Q: The target is a bacterial cyclic phosphodiesterase-like protein.

Target sequence: MKYSIWTIPPDPIYYQIKATIDQLSKRYQGPQFDPHMTLLGEIEADLSELEQKVKKLATGLSKLELSLGPVSFSTTYFQSVFVRINSTAKLMQLNIDAKKLFDMENNVFMPHMSLLYGDHDMLTRGKAASTLMIPSTSFVIDKFLITQTTGAPSEWKYVATVPFGT

Starting minibinder: QLLTAEEAQEAFFQAEEDFHQALFDVLGDGEEEYVKADGTTVTLDEAKDEYHEALFELNKAAARYIKENQ

Backbone model:
């Protein structure tokens, strides 16, 4: 089983991003999925062990502010078109702690929220990114979501919520 | 020479811009190579590799910054 540690924006940002995801999914025939930032993904672990480690990670956290950067595009299926989340020291520290906890220190982190998935050709990704207007804004997170991310995005499911500071 | 986390982030954004522009020049306009602002020339594959290398270096610089500020 593969799991991922997500954070999600609050409303109204959640629904604004979801609307963009759904518009791009329709236009470019990509999968639908929920707005999220992946803190650390594709973790192969027992769920009980995973929850214990994520609780350990969360216990030392207070509310964390994330801020949106520009819309961009990249080369992989899951980093096709996305809005960047600014790489603050606190966010990079959180990822580094998570990577250590799961022995995934070679994992490369580029904080973002995906807007479009798929192996679209690179000029298509660039055009899609150039047509989007995502307002520069910030929001606060106070919990992790653990998702089972085995298989296609349509099969992904939430399995736990882990609040910060507990 | 090791970059600060801030310098590594700026280098990553520059490498991203160069990669995207190389994509448009090579795939969009049929050029063989892209000429950077400093006059150096890269292929599309080289620009892509530099972009991914710059992201890797940003992660290393962030880790150094955090360790130094513990």
């Amino acid at each position: 089983m593969k799991y991922s540690i997500w954070t999600i924006p609050p409303d109204p940002i959640y629904y604004q991003i979801k609307a963009t995801i759904d518009q791009l999914s329709k236009r470019y025939q990509g999968p639908q999925f929920d707005p999220h930032m992946t803190l650390l993904g594709e973790i192969e672990a027992d769920l009980s062990e995973l929850e214990q480690k994520v609780k350990k990670l969360a216990t030392g956290l207070s509310k964390l502010e994330l801020s949106l950067g520009p819309v961009s595009f990249s080369t992989t299926y899951f980093q096709s078109v996305f809005v960047r989340i600014n790489s603050t020291a606190k966010l990079m520290q959180l990822n580094i702690d998570a990577k250590k906890l799961f022995d995934m220190e070679n994992n490369v982190f580029m904080p973002h929220m995906s807007l479009l998935y798929g192996d679209h050709d690179m000029l298509t990704r660039g055009k899609a990114a150039s047509t989007l207007m995502i307002p520069s804004t910030s929001f606060v997170i106070d919990k992790f979501l653990i998702t089972q991310t085995t298989g296609a995005p349509s099969e992904w499911k939430y399995v736990a919520t882990v609040p910060f500071g507990t | 020479q090791l970059l600060t986390a801030e310098e590594a982030q700026e280098a990553f954004f520059q490498a991203e811009e160069d990669f995207h522009q190389a994509l448009f020049d090579v795939l969009g306009d049929g050029e063989e190579e892209y000429v950077k602002a400093d006059g150096t020339t890269v292929t599309l594959d080289e620009a892509k590799d530099e972009y991914h290398e710059a992201l890797f270096e940003l992660n290393k610089a962030a880790a150094r910054y955090i360790k130094e500020n513990q």

A: All structures and binding effects discussed here are predicted, not measured.

Q: Is E16Q a favourable substitution for binding the target?

A: No, it is predicted to be highly unfavourable. In the starting design, our reference, E16 on binder helix 1 forms a salt bridge with target R84 and a hydrogen bond with S72. Glutamine yields no reliable binding mode, suggesting that the negative charge matters.

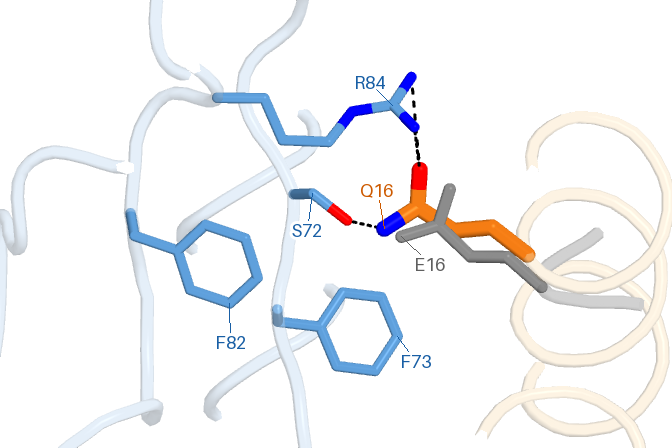
E16Q, with the old side chain gray, the new one orange, and target S72, F73 and R84 blue. The close-ups each come from a single predicted structure, whose polar contacts are dashed; the text counts only contacts that most of the models share.

Q: Does E16R leave the target bound more firmly than the reference does?

A: No, far less firmly in the prediction, and the binder cannot be placed with confidence. Arginine presumably replaces the attraction to target R84 with repulsion.

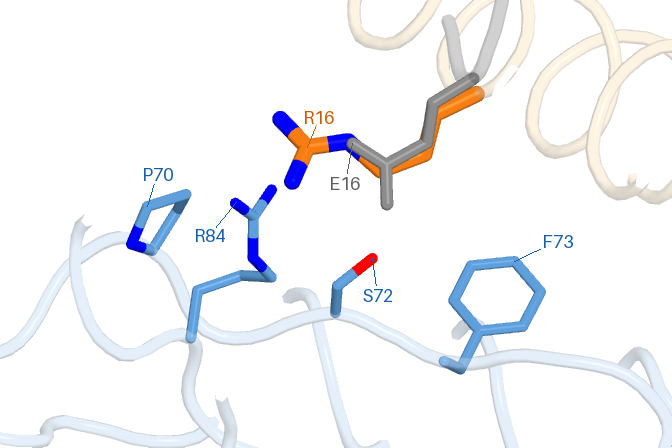
E16R beside target S72, F73 and R84.

Q: Is binding preserved, improved or reduced following Y51Q?

A: Predicted binding is greatly reduced. Y51, on binder helix 2, rests against target S74 and hydrogen-bonds to it. Glutamine gives no dependable complex; although polar, it may lack the ring's reach and packing surface.

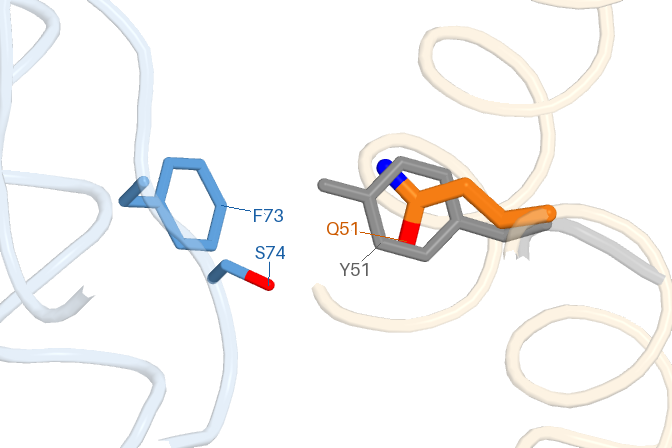
Y51Q beside target F73 and S74.

Q: L55F+I66T: good or bad for binding?

A: Bad; computed binding drops sharply. On binder helix 2, F55 keeps leucine's contacts with target V108 and M110, while T66 trades target M92 for I96 and adds a hydrogen bond to Q93. These contacts neither explain the drop nor single out a substitution.

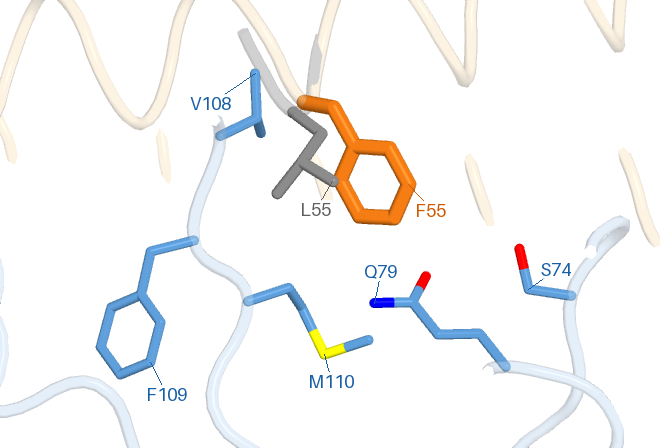
L55F beside target V108, F109 and M110.

Q: Would Y51T be expected to raise or lower binding?

A: Lower it greatly, with no trustworthy bound arrangement. Threonine retains a hydroxyl but is probably too short to meet target S74 as tyrosine does.

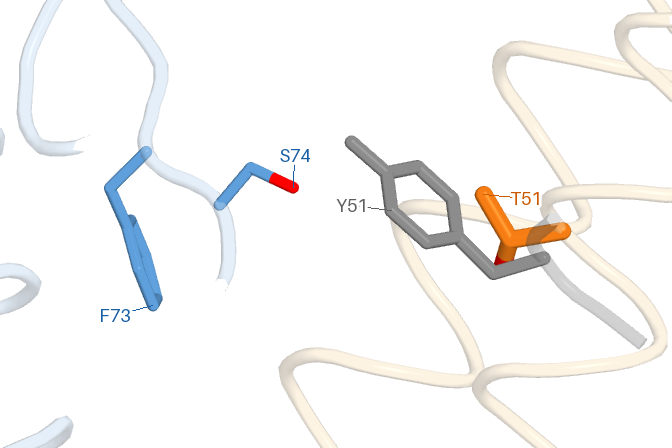
Y51T beside target F73 and S74.

Q: Is G28F+N59M a help, a hindrance or neither?

A: A major predicted hindrance. Binder G28, on helix 1, only grazes target L123. Binder N59, on helix 2, lies against target V108 and F109 and hydrogen-bonds to K99 and the F109 backbone. The pair leaves the binder's placement uncertain, perhaps through lost hydrogen bonds, added bulk at 28, or both.

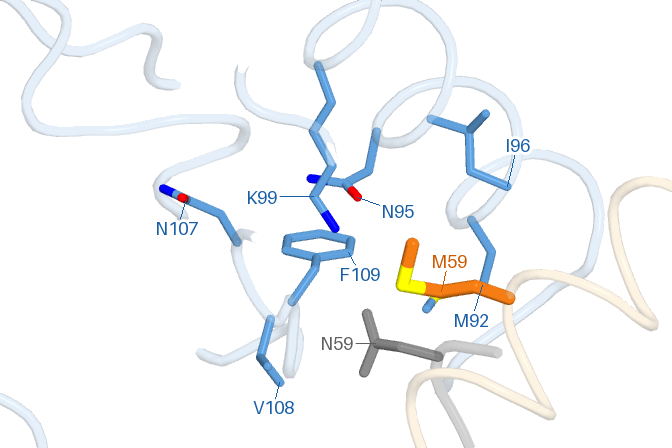
N59M beside target K99, V108 and F109.

Q: Is F56I a favourable change?

A: Yes, it is predicted to be favourable, and this design becomes the reference. Either side chain on helix 2 merely brushes target V108. Binder F24 gains contact with target F73, but the local contacts offer no clear explanation.

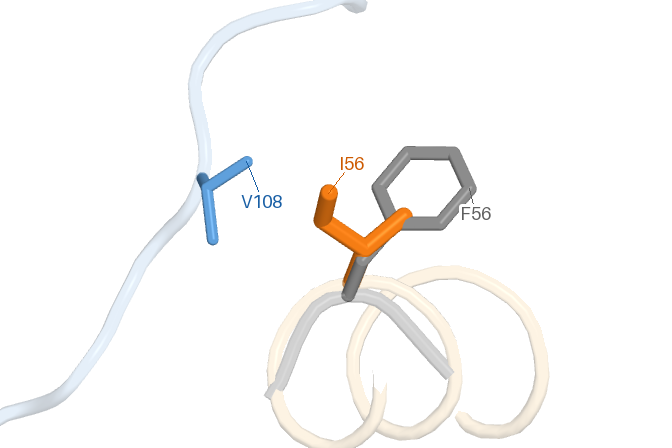
F56I beside target V108.

Q: Does N59R+A63Q hold the target more firmly than the reference?

A: No, much less firmly as modelled, with no convincing complex. Binder A63, on helix 2, scarcely reaches target I96. Glutamine might crowd that spot, or arginine might be too long to reproduce asparagine's bond to the target F109 backbone.

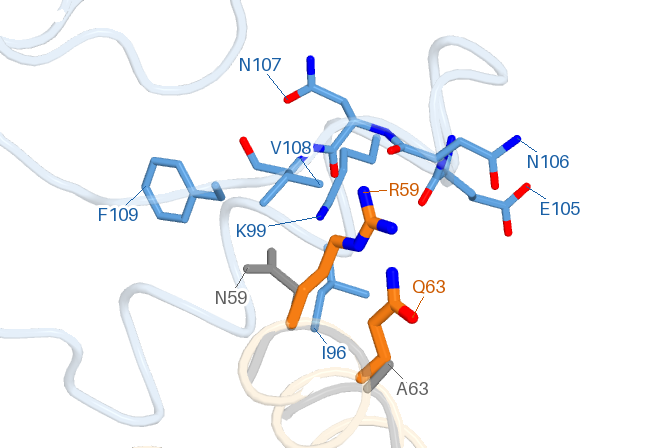
N59R+A63Q laid onto the earlier design's pose, beside target I96, K99 and F109.

Q: Is binding preserved, improved or reduced following H20L+L55V?

A: Sharply reduced, by prediction, and no reliable pose emerges. Binder H20, on helix 1, sits against target F73 and hydrogen-bonds to its backbone, a bond leucine's side chain cannot make. Valine also shortens the residue facing target V108 and M110, so this design alone cannot separate the effects.

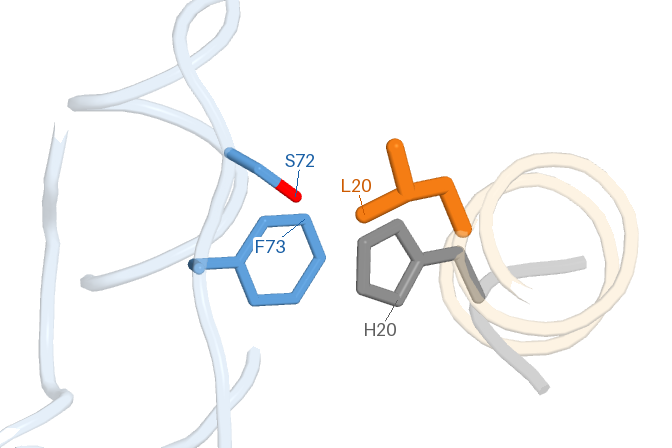
H20L beside target S72 and F73.

Q: H20Y: good or bad for binding?

A: Bad; predicted binding falls steeply. Tyrosine keeps both interactions with target F73, but binder F24 loses F73 and binder N59 loses its hydrogen bond to target K99. The larger ring may shift how the helices sit.

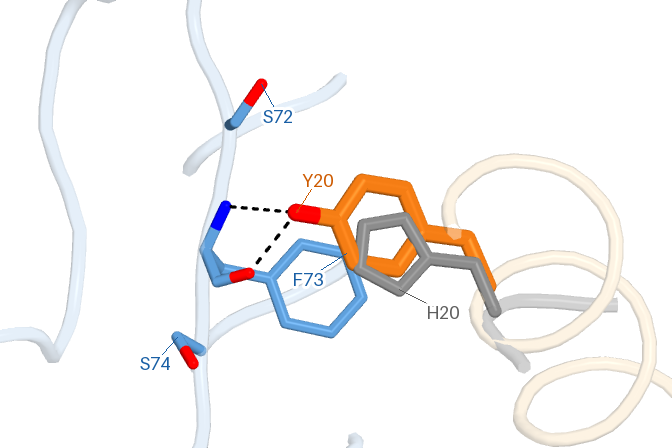
H20Y beside target S72, F73 and S74.

Q: Should I66V raise or lower binding relative to the reference?

A: It is expected to raise it, and joins F56I in the reference. Both side chains on helix 2 contact target Q93 and I96, so the gain is not obvious from contacts. The smaller hydrophobic group may simply fit more comfortably.

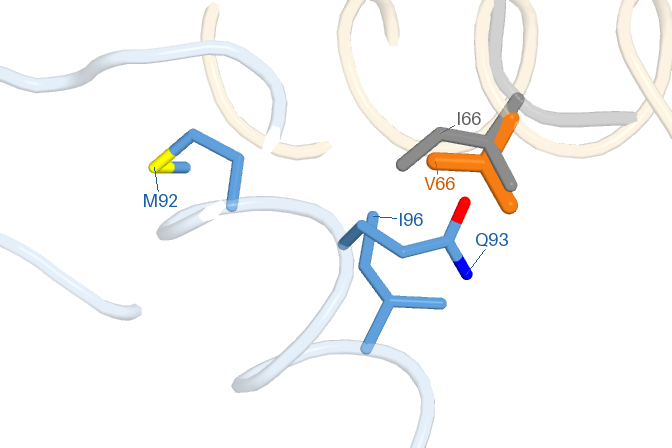
I66V beside target M92, Q93 and I96.

Q: What is the verdict on N59F+A63I: help, hindrance or neither?

A: A large hindrance in the prediction. F59 touches target M92, K99, N107, V108 and F109 but forfeits asparagine's hydrogen bonds, while I63 leans on target I96. Binder Q70 gains a hydrogen bond to target Q93, and binder F12 loses target M110. Extra packing apparently fails to offset the losses.

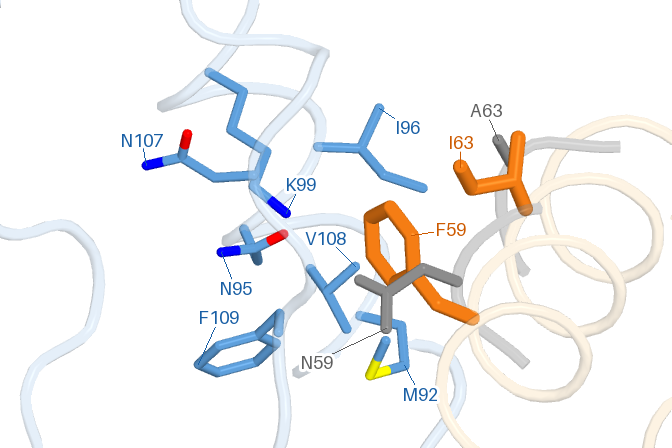
N59F+A63I beside target I96, K99, V108 and F109.

Q: Is E16R favourable in the current reference?

A: No, it is again predicted to be highly unfavourable, without a credible bound structure. The retained substitutions seemingly cannot compensate for a positive charge facing target R84.

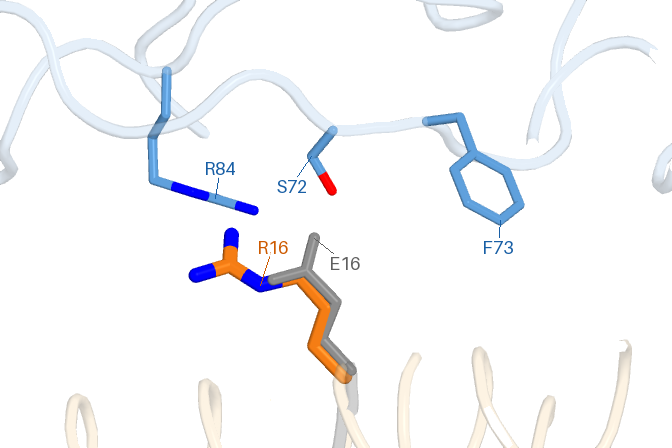
E16R laid onto the earlier design's pose, beside target S72, F73 and R84.

Q: Does A5F+L23V leave the target bound more firmly?

A: Yes, more firmly as modelled, and both helix 1 substitutions enter the reference. A5 has no consistent contact, whereas F5 reaches target T88, A89 and M92. V23 keeps target M122 and L123 and adds F73. Binder Q9 gains hydrogen bonds to target S87, and binder H20 meets target S72, although binder F24 and L27 lose target F73 and L123, respectively. Either substitution could account for the gain.

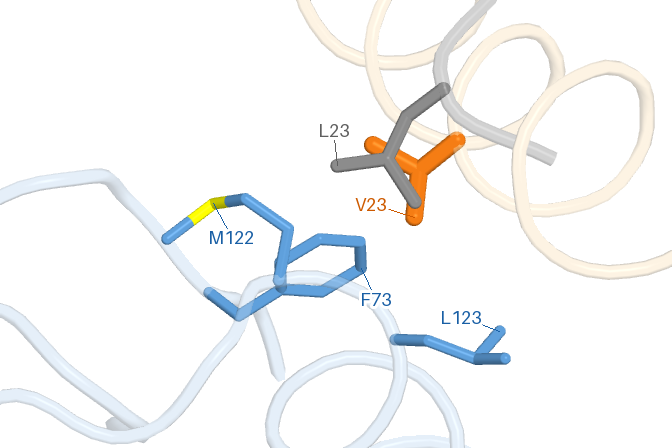
L23V beside target F73, M122 and L123.

Q: Is binding preserved, improved or reduced following L55V alone?

A: Roughly preserved, by prediction, so the reference keeps L55. Valine still meets target V108 and M110, and binder E16 adds packing against target R84. This points to H20L as the likelier problem in H20L+L55V, though the reference has since changed.

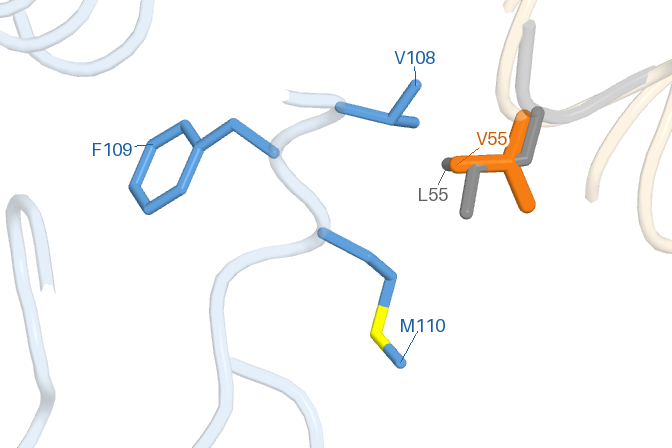
L55V beside target V108, F109 and M110.

Q: E16D: good or bad for binding?

A: Bad; computed binding drops, though less severely than with glutamine or arginine. Aspartate keeps the bonds to target R84 and S72. Binder H20 gains a hydrogen bond to target S72, while binder Q9 loses one to target S87. The shorter acid may require a small shift of helix 1.

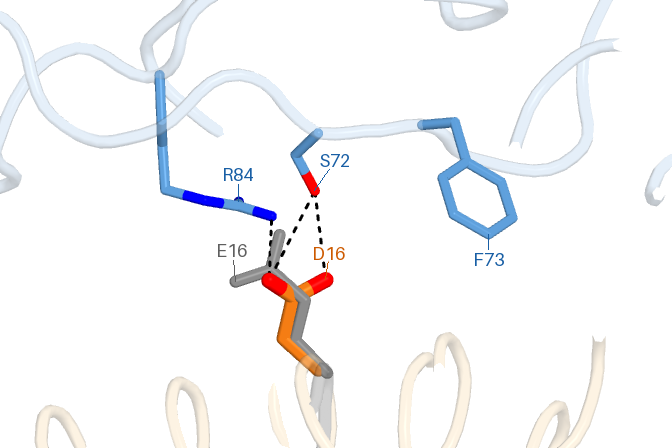
E16D beside target S72, F73 and R84.

Q: Would F5L+F12D be expected to raise or lower binding?

A: Neither; predicted binding is about level, and the reference stands. On helix 1, L5 retains only target A89, while D12 exchanges packing against target R84 and M110 for a salt bridge with R84. Binder Q9 loses a hydrogen bond to target S87, and binder F13 and L55 lose target R84 and V108, respectively. The new charge pair may balance these losses.

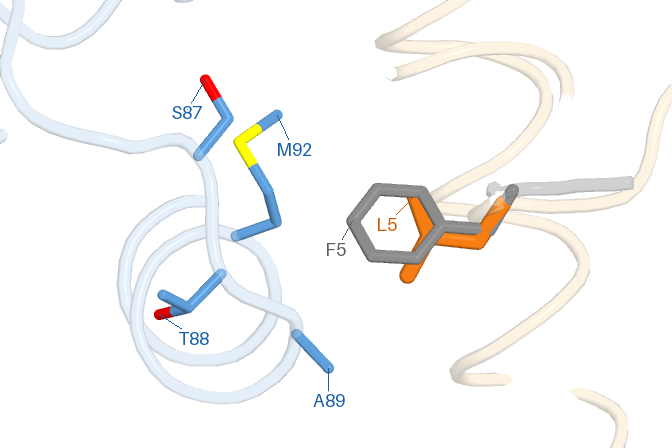
F5L beside target T88, A89 and M92.

Q: Which design is best overall?

A: The one carrying A5F+L23V+F56I+I66V, which has a confidently modelled interface and is predicted to bind far better than the start.

Its sequence: QLLTFEEAQEAFFQAEEDFHQAVFDVLGDGEEEYVKADGTTVTLDEAKDEYHEALIELNKAAARYVKENQ

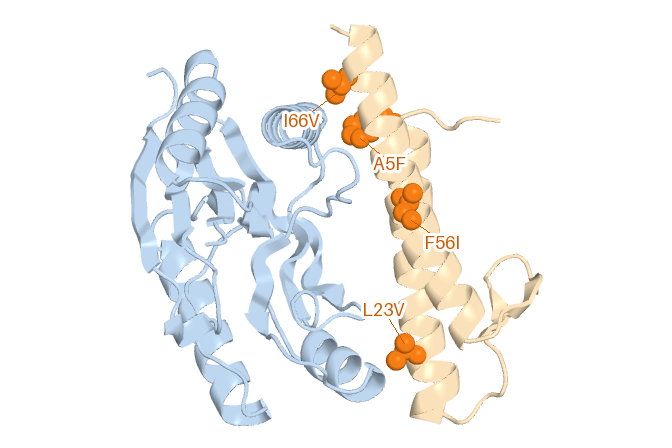
The final complex, with the target pale blue, the binder pale orange and side chains that differ from the start as orange spheres.

Q: What does this target want from a binder?

A: The predictions favour well-placed polar groups: glutamate at binder position 16 for target R84 and S72, histidine at 20 for the F73 backbone, and tyrosine at 51 for S74. Asparagine at 59 appears to suit the target F109 backbone, though it is only replaced in paired substitutions. Binder Q9 and H52 add hydrogen bonds to target S87 and T75.

Around these, the predictions favour hydrophobic side chains: isoleucine at 56, valine at 66 against target Q93 and I96, and phenylalanine at 5 together with valine at 23, facing the target patches around A89 and M122. Position 55 accepts leucine or valine. They argue against neutralising, reversing or shortening the acid at 16, putting smaller polar residues at 51, or using tyrosine at 20, and, less certainly, against leucine at 20 or larger residues at 59.